# Designing a minibinder against an Exiguobacterium thioesterase

A β-strand at the edge of a sheet poses a particular chemical problem: its backbone offers hydrogen bonds only to a well-aligned partner, while the greasy and charged side chains around it each need suitable neighbours. Here that strand belongs to a thioesterase superfamily protein from Exiguobacterium, and the partner is a 94-residue minibinder. All structures and binding outcomes are predictions from modelled complexes, not measurements.

Target: MRVPSYINDLDQWLEQMKHGTRLDVAVRFAETDAYGHMNNRVPFVYFEDVRTLMLEETGYSLANDGIVVVADAQCNYIRQVYPRARLAVYAYPVQVGTASCDVHYAAFSEQEELMFTGRTSMVQIDRSGNAFPWNEAYKNSLQNRFESVII

Starting binder: GVELLELDLDAEFSVRIRPRSPSRDALVDLSEYELELRQEDGRAQFRFETPDGVSAVYSQDGDDVTDEASAPPDVRLEVEIEDADGRVARFEIQ

Structure prediction before any mutation:
Amino acid sequence: MRVPSYINDLDQWLEQMKHGTRLDVAVRFAETDAYGHMNNRVPFVYFEDVRTLMLEETGYSLANDGIVVVADAQCNYIRQVYPRARLAVYAYPVQVGTASCDVHYAAFSEQEELMFTGRTSMVQIDRSGNAFPWNEAYKNSLQNRFESVII
Amino acid sequence: GVELLELDLDAEFSVRIRPRSPSRDALVDLSEYELELRQEDGRAQFRFETPDGVSAVYSQDGDDVTDEASAPPDVRLEVEIEDADGRVARFEIQ
């Protein structure tokens, strides 16, 4: 496996990721293509889902706080994923800026094989589309839940 | 003719998507877009569809950026695809 550039120490990173927010999915037949494996777009959907759980778990209200958008997204496809595969998809916030947060993802098979990784840069915006700072209470909530996050 | 850059999408590869211009309108939730990667006739293709149903097909050679349904979205994106051999295809969405 070629280690993605955003991962400095793979073994340490894999252990960290298993402490992140977890989403269990089963790959649906509609999520596969004519070649019999998961469509390349599907990890980005899983990343959104688990990121949303991460935000909720840490007390971020998508209804009452700002709007969170993705300004940079990446997926590294390592192993082919087939219909009915069960995956554990993790999200971990790695670094928090003023209005941004860099989030990493890892997906493991039932056999604990690494299937794909990813990263997103999310940004908080107001209803006018302007970036604005995370409040301190939310940054504290992240740090309390995710001990390795850099703020 | 244009030389085809063949990517090995059956092995490990990566896809990165980011706005080219850091403007208020370029900050969009990329997970709302339908993104599809294909390799046809030795060329990598990136399909991009908004929630409103606007779609575009971008080819690695860049000559025929096709708006299939209506005007392309007013978002300028850069897409990079890198295969296990370090070959890179780059697409610009206008």
């Amino acid at each position: 496996m070629r280690v993605p550039s955003y991962i400095n120490d793979l073994d340490q990173w894999l252990e960290q990721m298993k402490h992140g927010t977890r989403l269990d999915v089963a790959v649906r037949f509609a999520e596969t293509d004519a070649y019999g494996h998961m469509n390349n777009r599907v990890p980005f959907v899983y990343f959104e889902d688990v990121r949303t759980l991460m935000l909720e778990e840490t007390g971020y209200s998508l209804a009452n706080d700002g709007i969170v958008v993705v300004a940079d997204a990446q997926c590294n496809y390592i192993r082919q994923v087939y219909p009915r595969a069960r995956l554990a998809v993790y999200a971990y916030p790695v670094q928090v800026g003023t209005a941004s947060c860099d989030v990493h993802y890892a997906a493991f098979s039932e056999q604990e094989e690494l299937m794909f990784t990813g990263r997103t840069s999310m940004v908080q915006i107001d209803r006018s589309g302007n970036a604005f700072p995370w409040n301190e209470a939310y940054k504290n909530s992240l740090q309390n839940r995710f001990e390795s996050v850099i703020i | 003719g244009v030389e085809l850059l063949e990517l090995d999408l059956d092995a490990e590869f990566s896809v990165r998507i980011r706005p080219r211009s850091p403007s208020r309108d370029a900050l969009v939730d990329l997970s709302e877009y339908e993104l599809e990667l294909r390799q046809e006739d030795g060329r990598a293709q990136f399909r991009f569809e908004t929630p409103d149903g606007v779609s575009a097909v971008y080819s690695q050679d860049g000559d025929d950026v096709t708006d299939e349904a209506s005007a392309p979205p007013d978002v300028r994106l850069e897409v990079e695809i890198e295969d296990a051999d370090g070959r890179v295809a780059r697409f610009e969405i206008q």

Binder Phe13, Val15 and Ile17 pair through their backbones with target Tyr77, Cys75 and Ala73. A following binder loop lies over target Val69 and Val70, near Glu48. Each trial edits the working design, the best so far.

## Trial 1: V15P and R16K

What happens with proline and lysine in the binder's first strand?

Result: The modelled interface deteriorates sharply, and no reliable pose emerges. Before the edits, Val15 pairs with target Cys75 and Arg16 forms a salt bridge with target Asp72. Proline lacks a backbone NH and probably disrupts pairing, although the lysine's part cannot be separated.

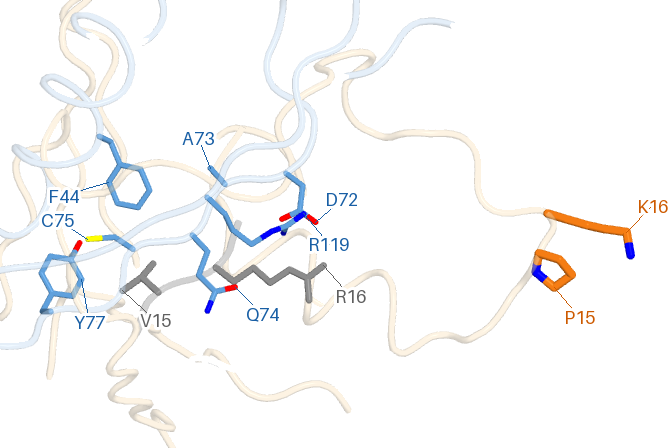
V15P and R16K laid onto the earlier pose, with old side chains gray, new ones orange and target residues, including Asp72 and Cys75, blue. Throughout, dashed lines are the polar contacts of just the one model drawn; the text counts only contacts that most of the models share.

## Trial 2: L27Y and D29Y

How do tyrosines fare in the binder loop?

Result: The pair is predicted to be neutral and is not kept. Tyr27 retains leucine's contact with target Val69, adds Val70 and hydrogen-bonds to Glu48. Tyr29 removes a negative charge near Glu48 but loses aspartate's contact with Val69. Gains and losses may cancel.

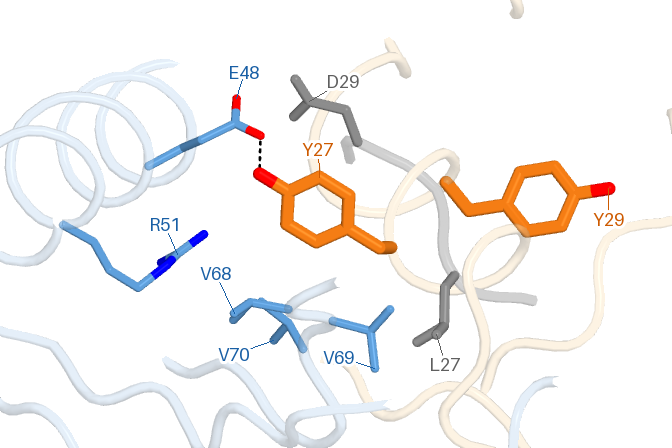
L27Y and D29Y near target Glu48, Val69 and Val70, with the old binder laid onto the new pose.

## Trial 3: R16L and D83E

What follows from leucine in the first strand and a longer acid in the sixth?

Result: The variant scores below the working design, and its pose shifts. Leu16 still lies against target Asp72 and Gln74 but cannot form a salt bridge. Glu83 loses the backbone hydrogen bond to target Arg2. Either loss could matter.

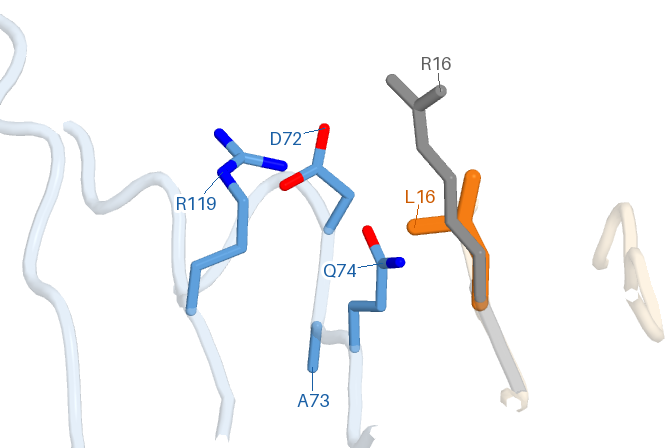
R16L beside target Asp72, Gln74 and Arg119.

## Trial 4: R18K and D29N

Do conservative edits in the strand and loop matter?

Result: They are predicted to be tolerated, without gain. Lys18 rests against target Asp72 as arginine does. Asn29 removes the like-charge pairing with target Glu48 but gives up contact with Val69.

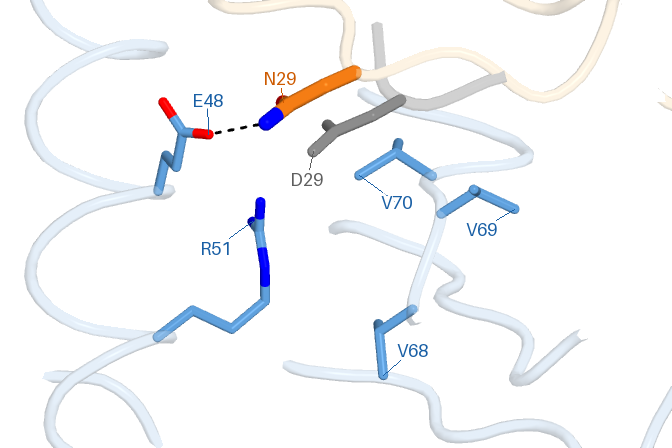
D29N near target Glu48, Arg51 and Val69.

## Trial 5: R24A

What does trimming this loop arginine do?

Result: The modelled interface is essentially unchanged. Arg24 only grazes target Gly129 and Asn130, and alanine makes no lasting contact, so there is probably little to lose. Binder Ser31 lets go of target Glu48, while Asp29 gains a hydrogen bond to the backbone of target Val70.

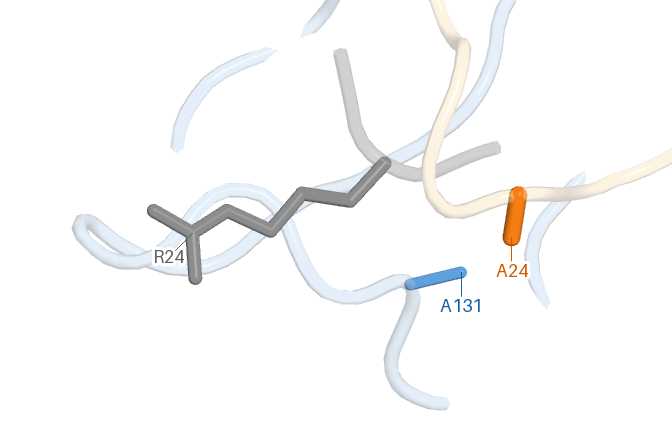
R24A near target Ala131, with the old binder laid onto the new pose.

## Trial 6: E12R and L30F

How does a charge reversal combine with a larger loop hydrophobe?

Result: The combination is predicted to be damaging. Arg12 stays against target Met1 and Ile78 but loses glutamate's hydrogen bond to the Arg2 backbone. Phe30 gives up leucine's packing on target Val70 and merely brushes Ala73. The ring may fit poorly, but neither edit is isolated.

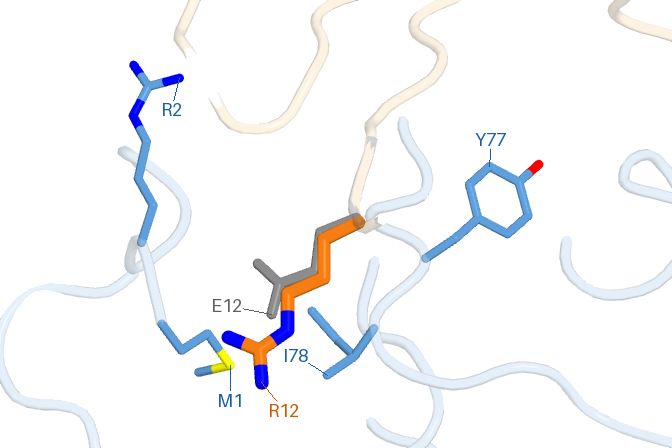
E12R beside target Met1, Arg2 and Ile78.

## Trial 7: D29Y and D83S

What if these binder aspartates lose their charges?

Result: The predicted effect is neutral. Tyr29 again finds no stable contact. Ser83 preserves the hydrogen bond to target Arg2, which comes from the binder's backbone and so need not require an acidic side chain.

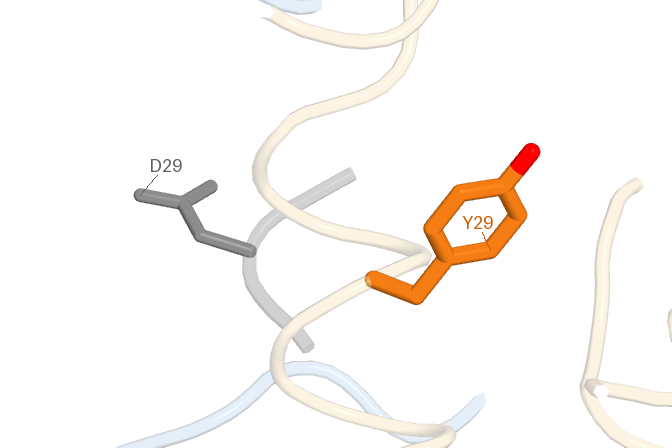
D29Y, with the old binder laid onto the new pose and no target residue close enough to draw.

## Trial 8: L9A

What does shortening a leucine ahead of the first strand do?

Result: The edit is predicted to be deleterious. Leu9 scarcely reaches target Gln80, whereas Ala9 gains a backbone hydrogen bond to it. Binder Ser31 loses its bond to target Glu48, but that also happens in neutral trials. The contacts do not explain this outcome.

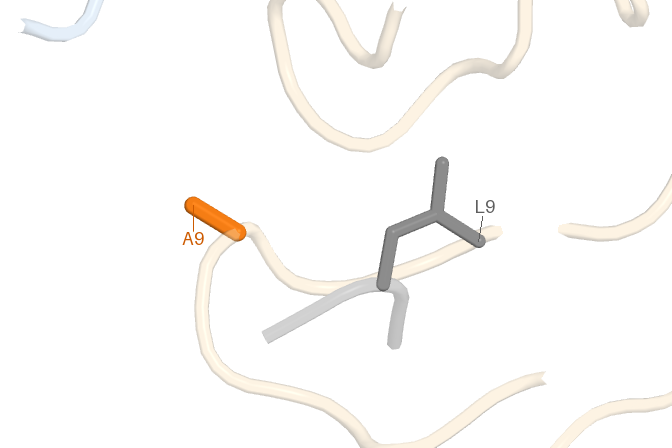
L9A, with the old binder laid onto the new pose and no target residue close enough to draw.

## Trial 9: L9Q and R24N

How do amides fare at these loop positions?

Result: The modelled interface deteriorates. Gln9, like leucine, only skims target Gln80, and Asn24 loses a faint contact with Gly129 and Asn130. Since R24A is tolerated and L9A is not, position 9 is the likelier cause. Leucine may support the binder's own fold.

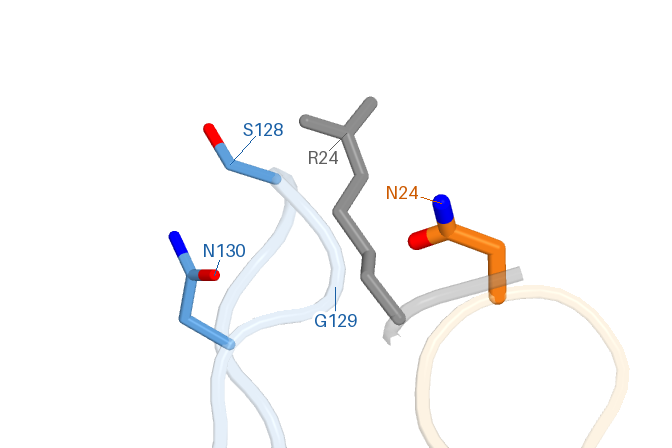
R24N near target Ser128, Gly129 and Asn130.

## Trial 10: A11G and P19D

What happens when both ends of the first strand change?

Result: The variant scores far above the working design and replaces it. Gly11, like alanine, hardly meets target Tyr77. Asp19 keeps proline's packing on target Ala71 and adds a backbone hydrogen bond to it. Restoring an NH plausibly extends the strand pairing, although glycine may also contribute.

The loop rearranges too: binder Leu27 meets target Ile125, Asp29 bonds to the Val70 backbone and Tyr33 settles on Phe44, while Ser31 leaves Glu48.

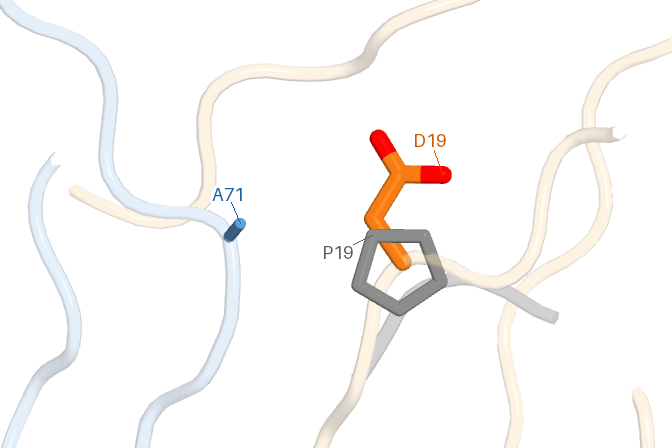
P19D beside target Ala71.

## Trial 11: R18Q

What does removing this strand residue's charge do?

Result: It is predicted to be tolerated, but is not adopted. Gln18 lies against target Asp72 just as arginine does, suggesting that this contact needs no positive charge. Binder Leu27 slips off target Ile125 at no evident cost.

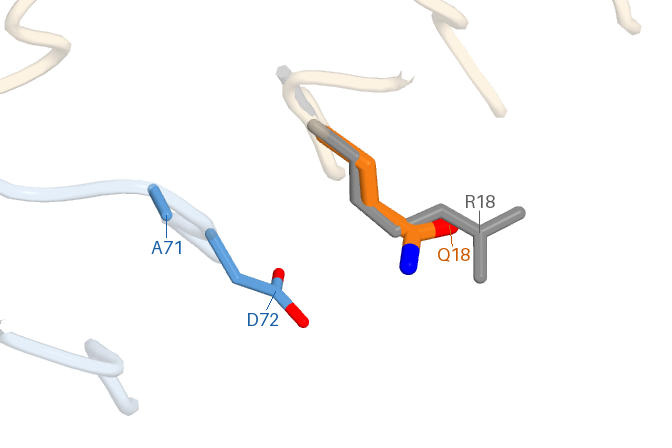
R18Q beside target Ala71 and Asp72.

## Trial 12: E12Y and E82R

How do tyrosine and arginine serve in place of these glutamates?

Result: The pair scores below the working design. Tyr12 keeps contact with target Met1 and Ile78 but, like Arg12 earlier, lacks the hydrogen bond to the Arg2 backbone. Arg82 loses glutamate's salt bridge with target Arg2. That arginine appears to favor acidic partners, though the edits are not tested separately.

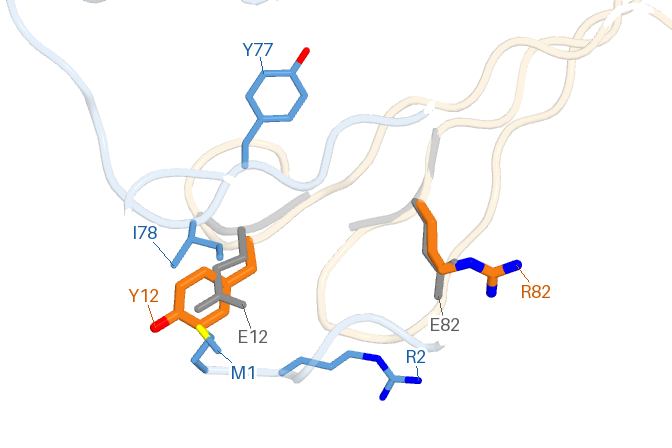
E12Y and E82R, with target Met1, Arg2 and Ile78.

## Trial 13: L30A

What happens when this loop leucine shrinks to alanine?

Result: The edit is predicted to be severely damaging. In the working design, Leu30 covers target Val70 and Ala71 and shares a backbone hydrogen bond with Val70. Ala30 loses these contacts and touches Phe44 instead, while binder Asp29 releases target Val69 and Val70. A methyl group seems too small to anchor the loop.

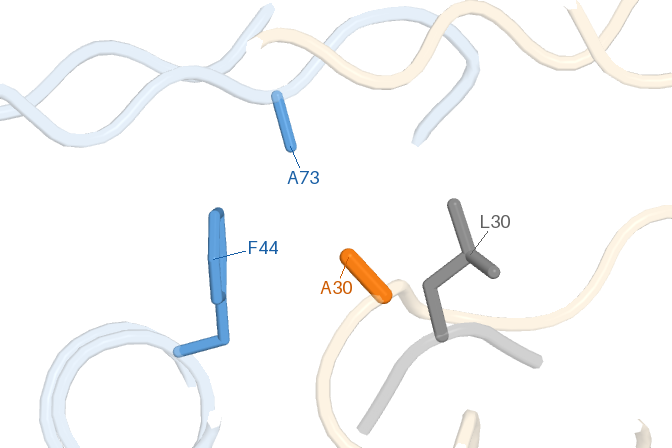
L30A near target Phe44 and Ala73, with the old binder laid onto the new pose.

## Trial 14: S31W

How does a large ring fare at the next loop position?

Result: The modelled interface deteriorates greatly. Ser31 sits against target Val70, whereas Trp31 lies on Val45 and Glu48 and hydrogen-bonds to the latter. Binder Leu27 moves from target Val69 and Ile125 to Val70 and Ala71, and Asp29 leaves Val69. The ring's bulk probably displaces the loop, outweighing its new contacts.

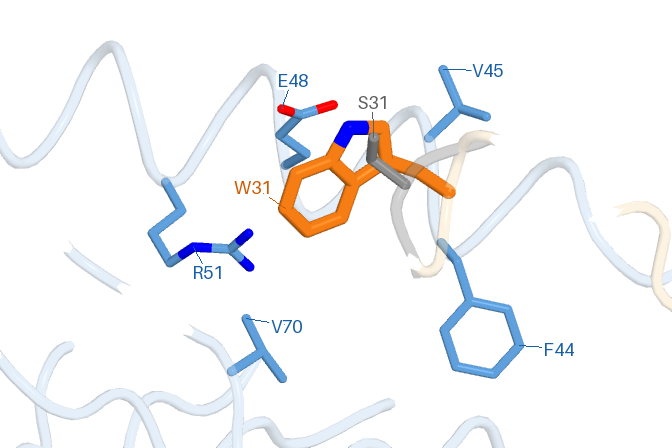
S31W near target Val45, Glu48 and Val70, with the old binder laid onto the new pose.

## Trial 15: Y33F

What does removing this loop tyrosine's hydroxyl do?

Result: The edit is predicted to be beneficial and joins the working design. Both rings pack against target Phe44, and the gain comes despite a lost hydrogen bond between binder Leu37's backbone and target Asn40. The contacts give no clear reason, but phenylalanine may suit this greasy patch because it has no hydroxyl to desolvate.

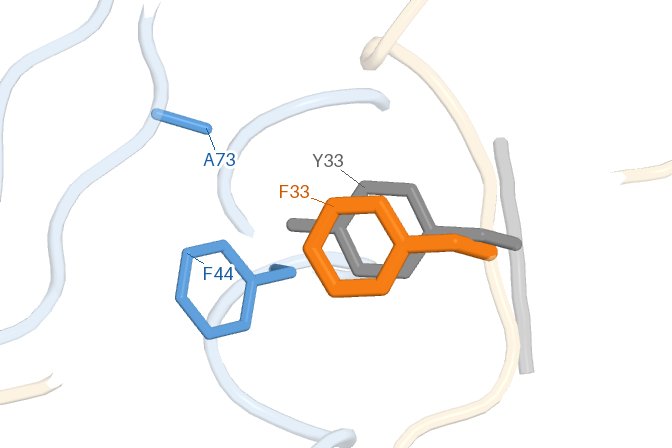
Y33F beside target Phe44 and Ala73.

## Trial 16: V28Y and L30V

What follows from enlarging one loop residue and shortening another?

Result: The variant scores about level with the working design and is not kept. Tyr28, like valine, makes only glancing contact around target Val70. Val30 preserves leucine's backbone hydrogen bond and its packing on Val70 and Ala71, suggesting that a smaller branched hydrophobe suffices.

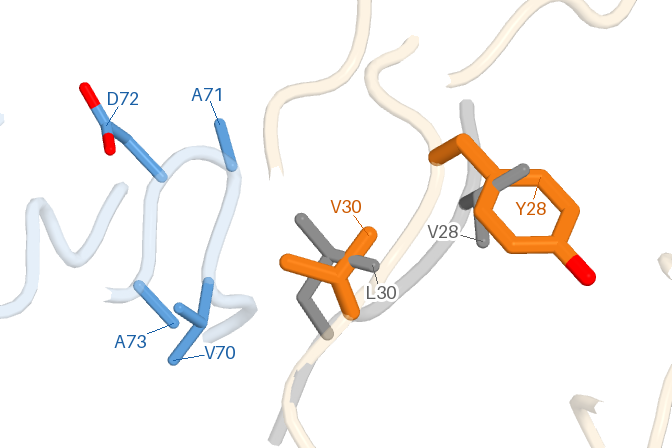
V28Y and L30V beside target Val70, Ala71 and Ala73.

## The resulting design

The best design carries A11G, P19D and Y33F. It scores far above the start, with a confidently predicted interface.

Final binder: GVELLELDLDGEFSVRIRDRSPSRDALVDLSEFELELRQEDGRAQFRFETPDGVSAVYSQDGDDVTDEASAPPDVRLEVEIEDADGRVARFEIQ

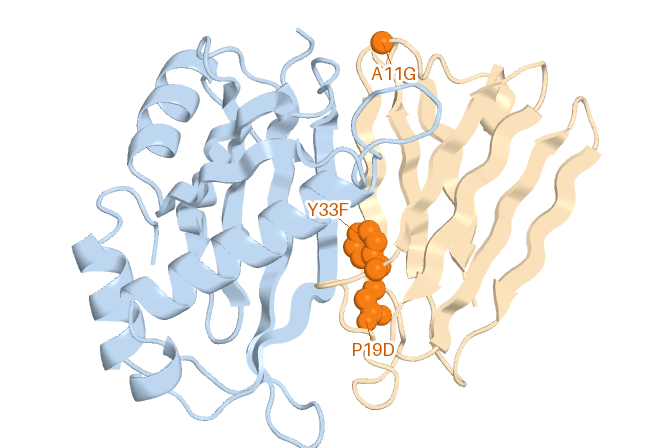
The whole final complex, with the target pale blue, the binder pale orange and side chains that differ from the start as orange spheres.

## What this target wants

The predictions favor continuous backbone pairing of binder positions 13, 15, 17 and 19 with target Tyr77, Cys75, Ala73 and Ala71, apparently without proline at 15 or 19. In the loop, they favor leucine or valine at 30 against target Val70 and Ala71, a small serine at 31, and phenylalanine at 33 against target Phe44. Avoid alanine at 30 and tryptophan at 31.

Paired edits suggest retaining binder Arg16 opposite target Asp72, and Glu12 and Glu82 beside target Arg2. Leu9 is also worth keeping despite its scant contact. Binder positions 18, 24 and 27 to 29 accept the substitutions in the neutral trials, but extra contacts with target Glu48 bring no predicted gain.